# Mutating a nanobody against a DUF3343 protein

The starting design was a 122-residue nanobody that sat across a helix, a loop and a strand of its target, a DUF3343 domain-containing protein from a Bacilli bacterium.

Target sequence: MHSESLKLLITFPTISDAIALEKYCHLHNIPGRLIPTPRKYSSGCGHAWCTELDYREDIIQLMDKYQIDYDGIYEYI

Starting nanobody: QVQLVESGGGSVQPGESLRLSCQASGRISFLYYMAWYRQAPGKQRELVARISFFGKTEYGDSAWGRFTISRDNTRNTVYLQMTSLNVEDTAVYYCNGQELKGRRSGRARDYWGRGTQVTVSS

Structure prediction before any mutation:
Amino acid sequence: MHSESLKLLITFPTISDAIALEKYCHLHNIPGRLIPTPRKYSSGCGHAWCTELDYREDIIQLMDKYQIDYDGIYEYI
Amino acid sequence: QVQLVESGGGSVQPGESLRLSCQASGRISFLYYMAWYRQAPGKQRELVARISFFGKTEYGDSAWGRFTISRDNTRNTVYLQMTSLNVEDTAVYYCNGQELKGRRSGRARDYWGRGTQVTVSS
């Protein structure tokens, strides 16, 4: 029970884009969850991918490999 | 809105070194490629060096083993270490940052700094 850690947040233009990243993360054993998009971020689909910042490199490699459409990639608390 | 701010330019004598820096800030979360371009008077803008998020580098002909690009992902900063400078390196040096390309985007979105002057004269 300590201080909050930074998360990686990814927002998407459509729900299909969000589901695609979720699928590839599961396939590659990368932890995370879709959450409702925090109010301060723009999003077309209302859901964002949230994971530990430690997985930034893995997520970026997946997004590059599968050419995932996204709105933004943020550090989030 | 993304802002790229260059620093480290200036005047030096032939044979000396300079280190350029460019820090990205603003709303964009992430620039996959960061690069240095330059434009000398009367010439077209040309690539000097480019570096990916994972450290893959590409050098233009003008760098020819004298320049080294590097980046600090935690600071969103790219550097250009220039050594053995000569008068032909005199130019405005521009920072460029490029977002990761998605499937439906035809071109990755990119951003330009306003440039920093490098002058090499004896």

Residues are numbered sequentially along each chain, not by an antibody scheme. The nanobody's Phe30 and Tyr32 (CDR1) and Phe53 and Phe54 (CDR2) gathered around Ile60 on the target helix. CDR3 followed the target loop from Gln67 to Tyr70, while the nanobody's Ser29 reached the strand beyond.

Every structure and binding outcome here was computed, and none was measured. Each step mutated the template, meaning the best design up to that point.

## Step 1: Phe54Trp

In CDR2, Phe54 lay against the target helix at Glu57, Ile60 and Gln61. With tryptophan there, predicted engagement faded. The variant could not be placed reliably, and the larger ring may have suited this surface less well.

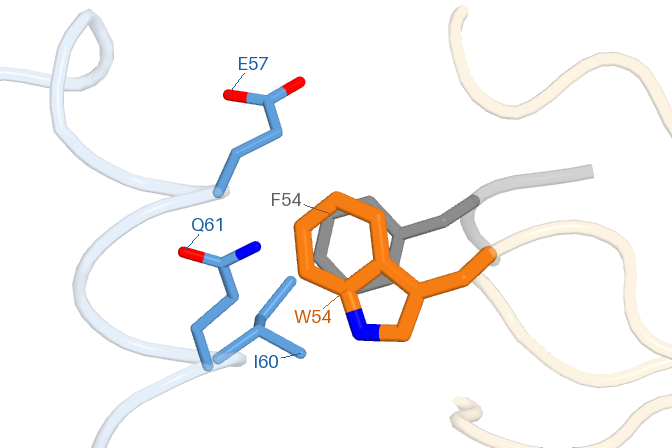
Phe54Trp beside target Glu57, Ile60 and Gln61, with the old side chain gray, the new one orange and target residues blue. Throughout, dashed lines are the polar contacts of just the one model drawn; only those that persist from model to model count as bonds in the text.

## Step 2: Arg103His

Arg103 in CDR3 rested against the target's Gln67, and its backbone hydrogen-bonded to Gln67 and Asp69. The histidine variant performed worse than the template in the prediction. Its position was uncertain, but a short ring may be a poor substitute for a long, flexible side chain.

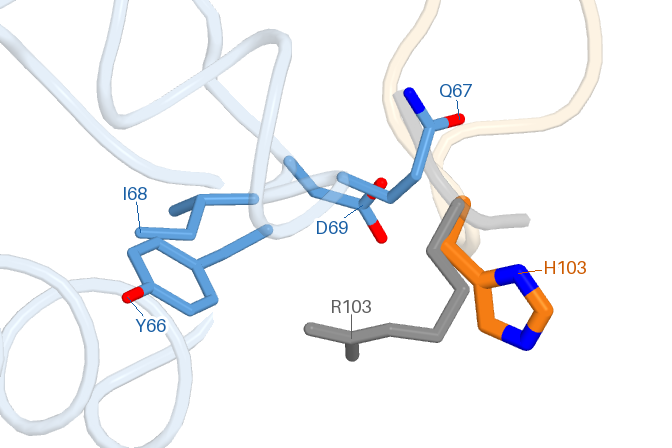
Arg103His near target Tyr66, Gln67, Ile68 and Asp69.

## Step 3: Ser105Arg

Ser105, also in CDR3, only grazed the target's Asp69. The arginine variant came out roughly level with the template in predicted binding and was not kept. Arg105 found no consistent partner, so its charge apparently went unused.

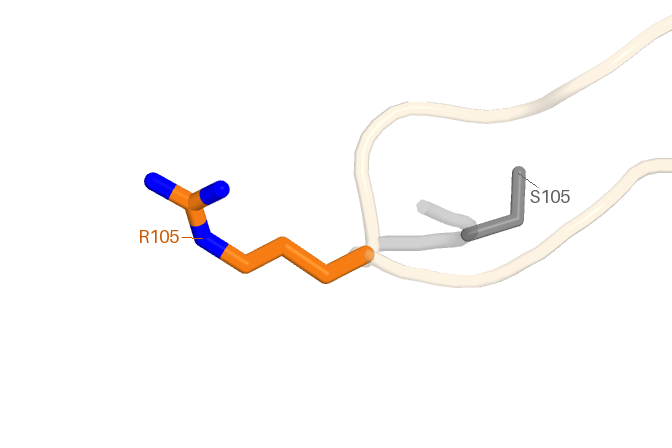
Ser105Arg, with no target residue close enough to draw.

## Step 4: Arg27Ser and Ser29Pro

In CDR1, Arg27 brushed the target's Tyr74, while Ser29 lay against that ring and hydrogen-bonded to the Ile73 backbone. Taking on both mutations was predicted to impair engagement. No dependable binding mode emerged. Proline lacks serine's hydroxyl and constrains the backbone, though Arg27Ser may share the blame.

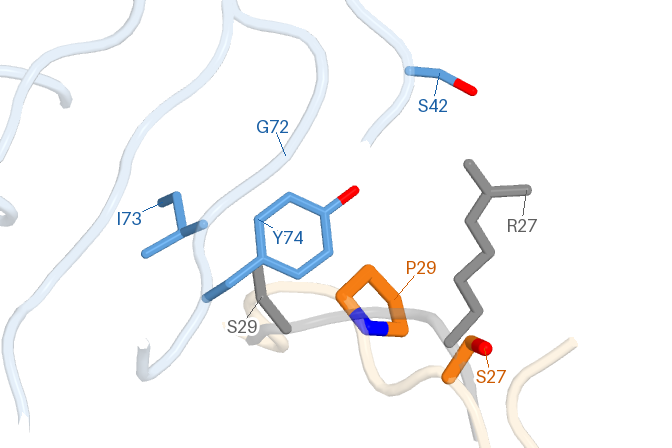
Arg27Ser and Ser29Pro overlaid on the template's pose, near target Gly72, Ile73 and Tyr74.

## Step 5: Lys101Ser

Lys101 in CDR3 made only glancing contact with the target's Gln67. Replacing it with serine weakened modelled binding and left the pose unclear. So faint a contact does not explain the loss.

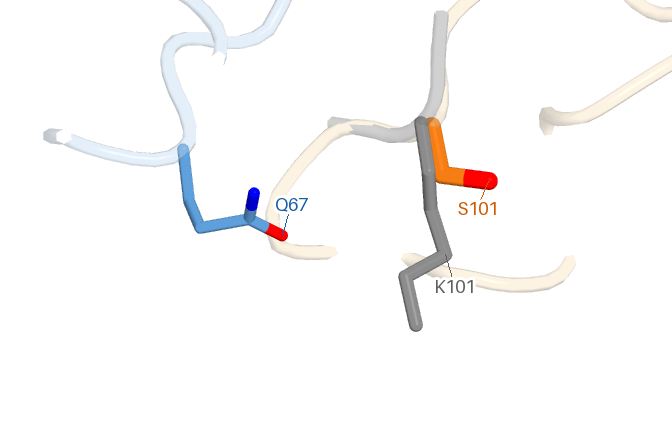
Lys101Ser near target Gln67.

## Step 6: Glu99Thr

Glu99 in CDR3 just reached the target's Tyr70. Threonine left the nanobody a stronger predicted binder, and this variant became the template.

Thr99 settled against Tyr70. The nanobody's Phe30 also gained contact with that ring and a backbone hydrogen bond to it, while Ser29 bonded to the target's Asp71 backbone. A compact, neutral residue probably fits better than a carboxylate beside this aromatic ring and its acidic neighbors.

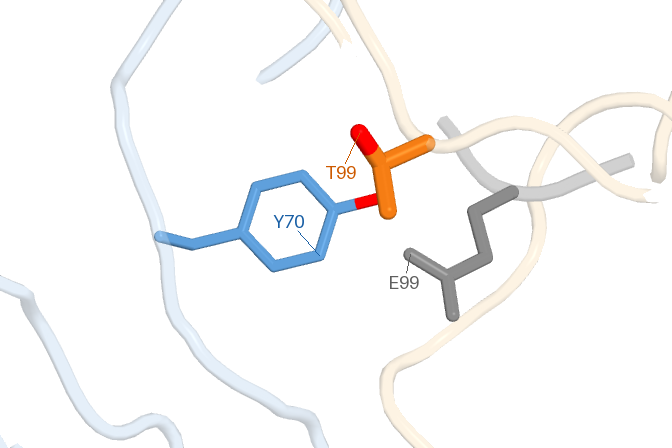
Glu99Thr beside target Tyr70.

## Step 7: Ile28Gly

Ile28 in CDR1 skimmed the target's Tyr74. With glycine, predicted engagement intensified, and the mutation joined Thr99 in the template. The Gly28 backbone formed a hydrogen bond to Tyr74, perhaps because shedding the side chain freed the loop to approach the strand.

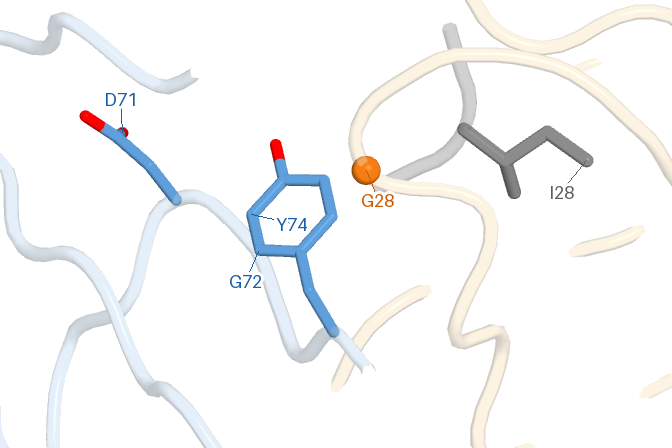
Ile28Gly near target Asp71, Gly72 and Tyr74.

## Step 8: Arg104Lys

Arg104 in CDR3 lay against the target's Asp17 and Asp69, forming salt bridges with both and a backbone hydrogen bond to Asp69. The lysine variant performed far worse than the template in the model.

Lys104 kept the Asp17 salt bridge and the backbone bond, and added hydrogen bonds to the target's Thr14 and Ser16, but lost the Asp69 salt bridge. Charge alone seems insufficient: arginine's broad guanidinium group can span the aspartates more readily than lysine's amine.

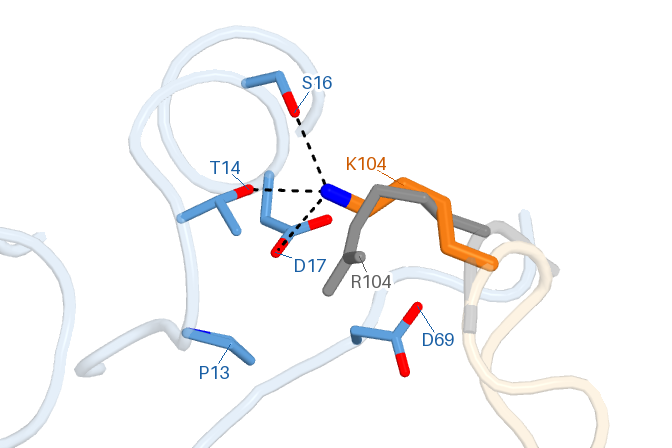
Arg104Lys among target Thr14, Ser16, Asp17 and Asp69.

## Step 9: Gly28Asp and Ser105Asn

Gly28 bonded to the target's Tyr74, and Ser105 by now hydrogen-bonded to Asp69 through both backbone and side chain. The double mutant registered as likely much looser than the template, with no trustworthy pose. Aspartate could crowd the strand and repel the target's Asp71, or asparagine could disturb the Asp69 bonds. The effects cannot be separated.

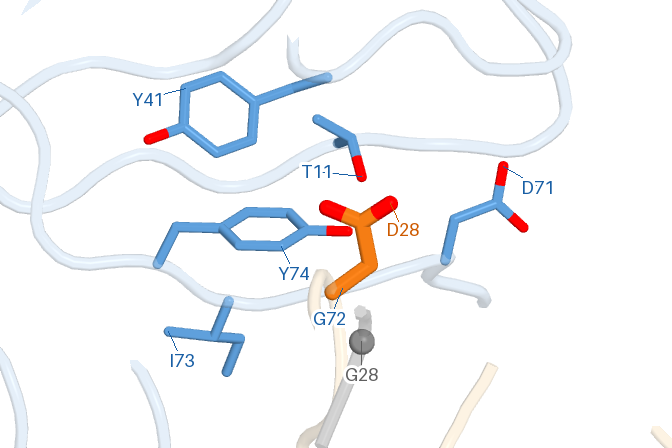
Gly28Asp overlaid on the template's pose, near target Asp71, Gly72, Ile73 and Tyr74.

## Step 10: Gly102Asp and Arg104Pro

Gly102 in CDR3 passed lightly over the target's Gln67, Ile68 and Asp69, while Arg104 bridged Asp17 and Asp69. Adopting both mutations was predicted to impair engagement severely, and the complex was poorly defined. Together they removed a positive charge and added a negative one beside an acidic patch, a plausible cause, although proline may also have distorted the loop.

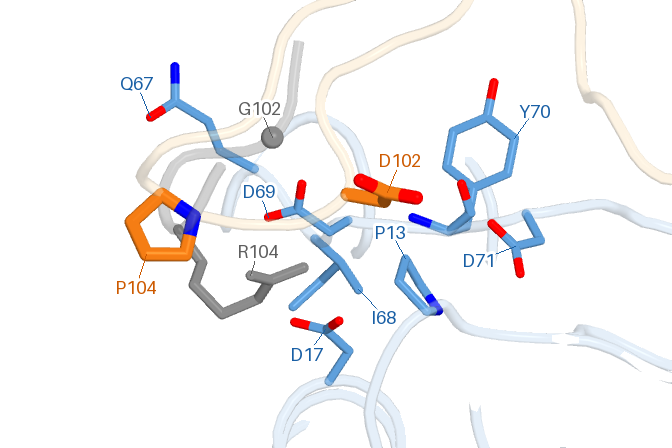
Gly102Asp and Arg104Pro overlaid on the template's pose, near target Asp17, Gln67, Ile68 and Asp69.

## Step 11: Phe53Tyr and Leu100Ile

Phe53 in CDR2 leaned on the target's Ile60. Leu100 in CDR3 nestled against Met63, Asp64 and Tyr70, with a backbone hydrogen bond to Tyr70. The pair strengthened predicted binding, and both mutations entered the template.

Tyr53 and Ile100 kept the same partners, while the nanobody's Arg103 stopped resting against Gln67. These contacts do not explain the gain, and neither mutation can be credited alone.

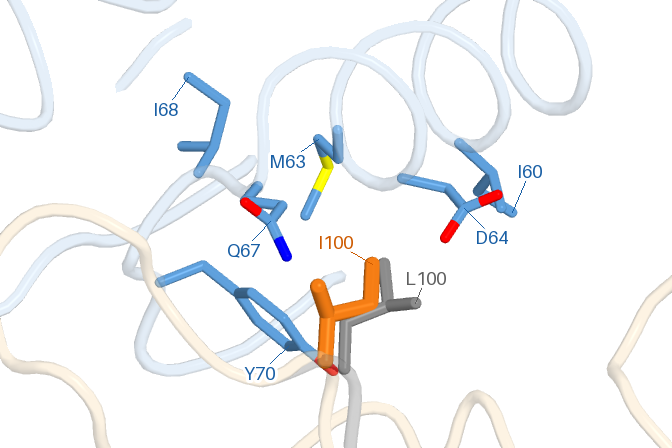
Leu100Ile among target Met63, Asp64 and Tyr70.

## Step 12: Arg103Lys

Arg103 now held the target's Gln67 through a backbone-to-backbone hydrogen bond. Lysine left the nanobody a weaker predicted binder. Lys103 kept that bond and lay against Gln67, but neighboring Arg104 lost its close packing with the target's Asp17. Arginine at 103 may help position the loop, which would also fit the histidine result.

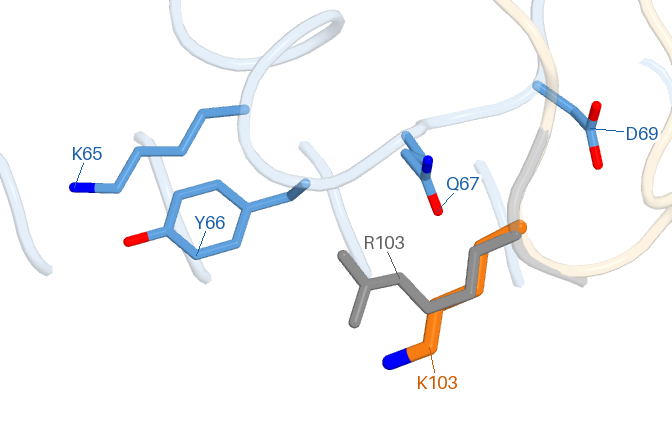
Arg103Lys near target Lys65, Tyr66, Gln67 and Asp69.

## Step 13: Phe54Trp and Arg103Lys

Phe54 still covered the target's Glu57, Ile60 and Gln61, and Arg103 bonded to the Gln67 backbone. With both replaced, predicted engagement faded sharply. Trp54 retained the helix contacts and Lys103 behaved as before. The drop exceeded that for Arg103Lys alone, suggesting that tryptophan added a cost the contacts do not reveal.

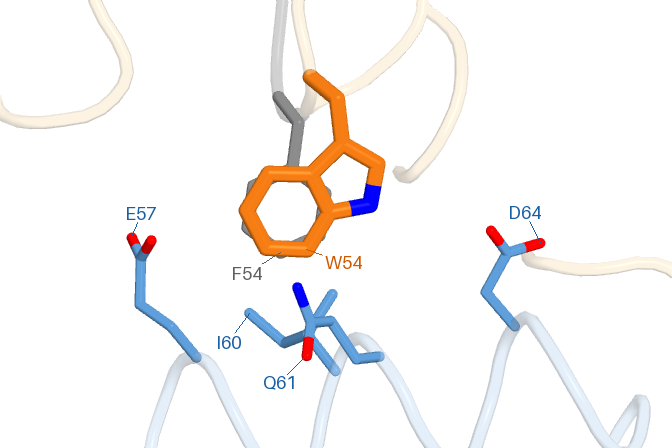
Phe54Trp beside target Glu57, Ile60, Gln61 and Asp64.

## Step 14: Ser29Ile and Tyr53Phe

Ser29 hydrogen-bonded to the target's Asp71 backbone, and Tyr53 rested on Ile60. The double mutant performed far worse than the template in the prediction and had no convincing placement. Isoleucine cannot supply serine's side-chain hydrogen bond, and earlier templates had accommodated Phe53. That casts suspicion on Ser29Ile without isolating it.

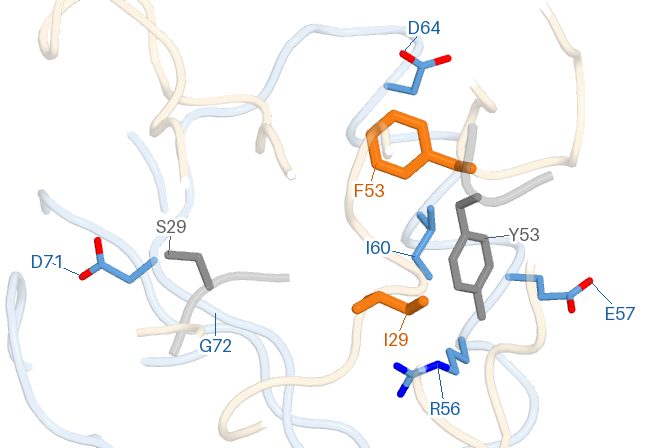
Ser29Ile and Tyr53Phe overlaid on the template's pose, near target Glu57, Ile60, Asp71 and Gly72.

## Step 15: Phe54Trp

Phe54, facing the target's Glu57, Ile60 and Gln61, was now mutated alone in the current template. The variant came out as likely much looser. Trp54 reached the same residues, and the nanobody's Arg27 even gained contact with the target's Tyr74. The contacts leave the loss unexplained, though every tryptophan variant here was consistent with a poorer fit for the bigger ring.

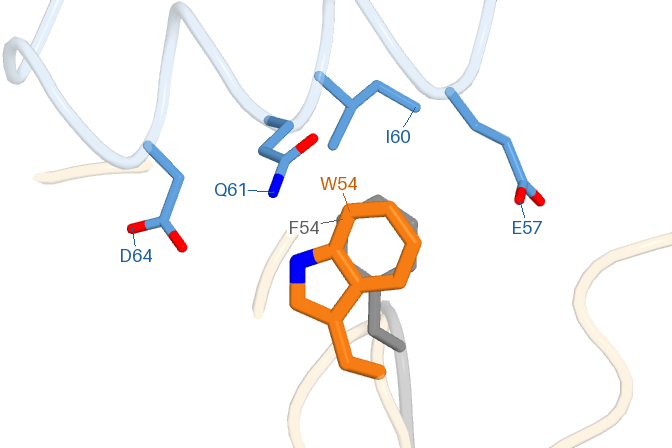
Phe54Trp next to target Glu57, Ile60, Gln61 and Asp64.

## Step 16: Phe30Tyr

Phe30 in CDR1 sat among the target's Ile60, Tyr70 and Ile73, with a backbone hydrogen bond to Tyr70. Taking on tyrosine was expected to impair engagement greatly. The variant's pose was unresolved. This largely hydrophobic site may offer neither room nor a partner for an added hydroxyl.

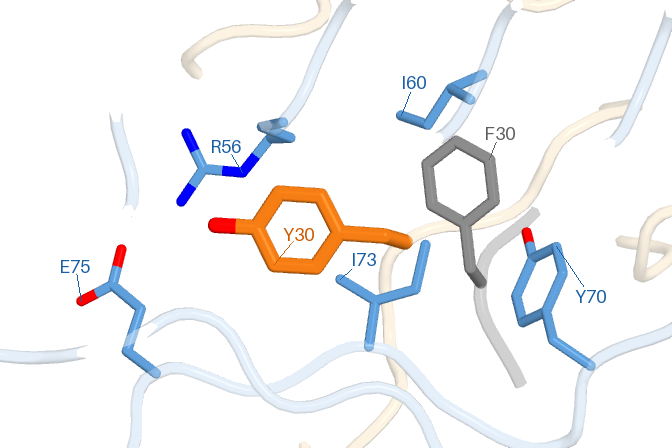
Phe30Tyr among target Ile60, Tyr70 and Ile73.

## Step 17: Tyr53Phe and Phe54Tyr

Tyr53 touched the target's Ile60, and Phe54 spanned Glu57, Ile60 and Gln61. Swapping the rings greatly weakened modelled binding and gave no reliable complex. Where the hydroxyl sits seems to matter, but its removal from 53 and its addition at 54 could each be responsible.

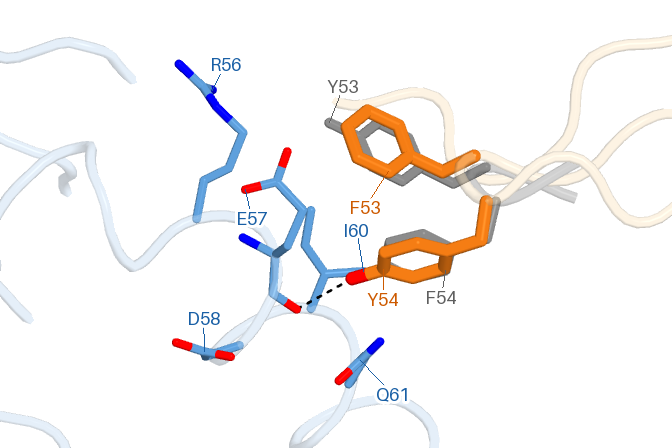
Tyr53Phe and Phe54Tyr near target Arg56, Glu57, Ile60 and Gln61.

## Step 18: Tyr32Ala

Tyr32 in CDR1 lay across the target's Ile60 and Asp64 and hydrogen-bonded to Asp64. Alanine left the nanobody a far weaker predicted binder.

Ala32 made no lasting contact, and Phe54 lost touch with the target's Glu57, although the nanobody's Arg109 gained packing against Asp71. Tyrosine probably suits this spot because its ring covers hydrophobic surface while its hydroxyl meets a carboxylate.

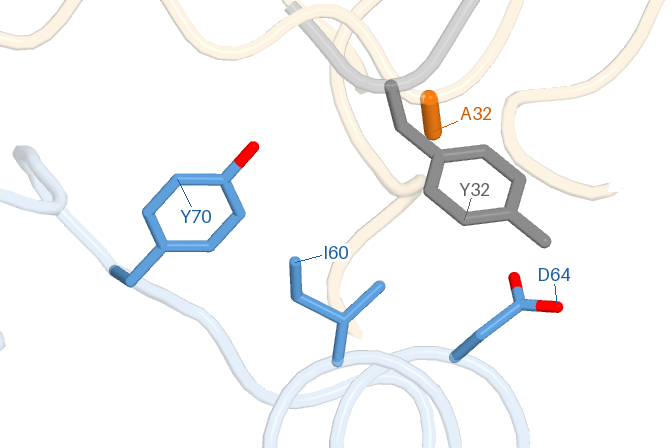
Tyr32Ala near target Ile60, Asp64 and Tyr70.

## Step 19: Phe54Lys

Phe54 remained against the target's Glu57, Ile60 and Gln61. With lysine, predicted engagement fell steeply, and no clear binding mode was found. Any attraction to Glu57 apparently could not replace the fit of a phenyl ring over Ile60.

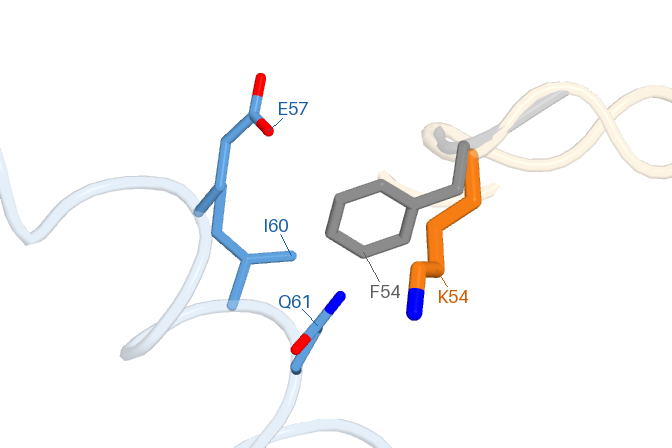
Phe54Lys overlaid on the template's pose, near target Glu57, Ile60 and Gln61.

## The final design

The best design was the template from step 11, carrying Ile28Gly, Phe53Tyr, Glu99Thr and Leu100Ile. It was predicted to bind far better than the start, with a confidently modelled interface.

Final nanobody: QVQLVESGGGSVQPGESLRLSCQASGRGSFLYYMAWYRQAPGKQRELVARISYFGKTEYGDSAWGRFTISRDNTRNTVYLQMTSLNVEDTAVYYCNGQTIKGRRSGRARDYWGRGTQVTVSS

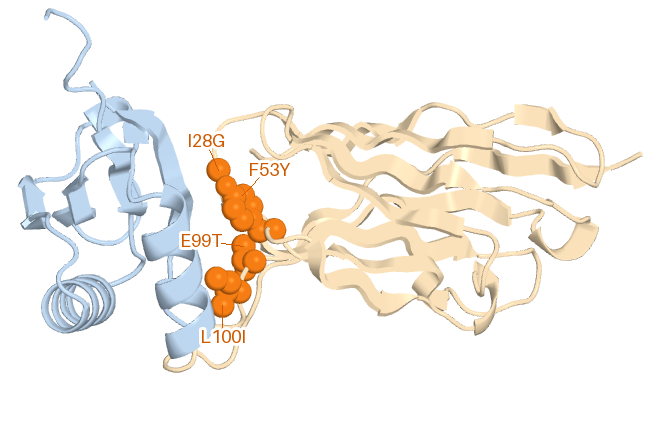
The whole final complex, with the target pale blue, the nanobody pale orange and side chains that differ from the start as orange spheres.

## What this target wants

The predictions favor aromatic residues around the target's Ile60: phenylalanine at nanobody position 30, also reaching Tyr70 and Ile73; tyrosine at 32, bonding to Asp64; and phenylalanine at 54, lying along the helix. Beside the target's Tyr70, they favor compact, neutral Thr99 and a hydrophobic residue at 100. Ile100 and Tyr53 were favored as a pair.

Along the target's loop and strand, the predictions favor polar partners. Nanobody Arg104 bridges Asp17 and Asp69, Ser105 bonds to Asp69, and Arg103 pairs its backbone with that of Gln67. Ser29 bonds to the Asp71 backbone, and Arg109 to the backbone of Tyr70 and Asp71. Glycine is preferred at 28, although its bond to Tyr74 was not a clear feature of the final model.

The predictions argue against tryptophan or lysine at nanobody position 54, tyrosine at 30, alanine at 32, and replacing Lys101, Arg103 or Arg104, even where the charge is preserved. More tentatively, since these changes came in pairs, they discourage losing Ser29 or adding prolines and acidic residues beside the target's loop and strand.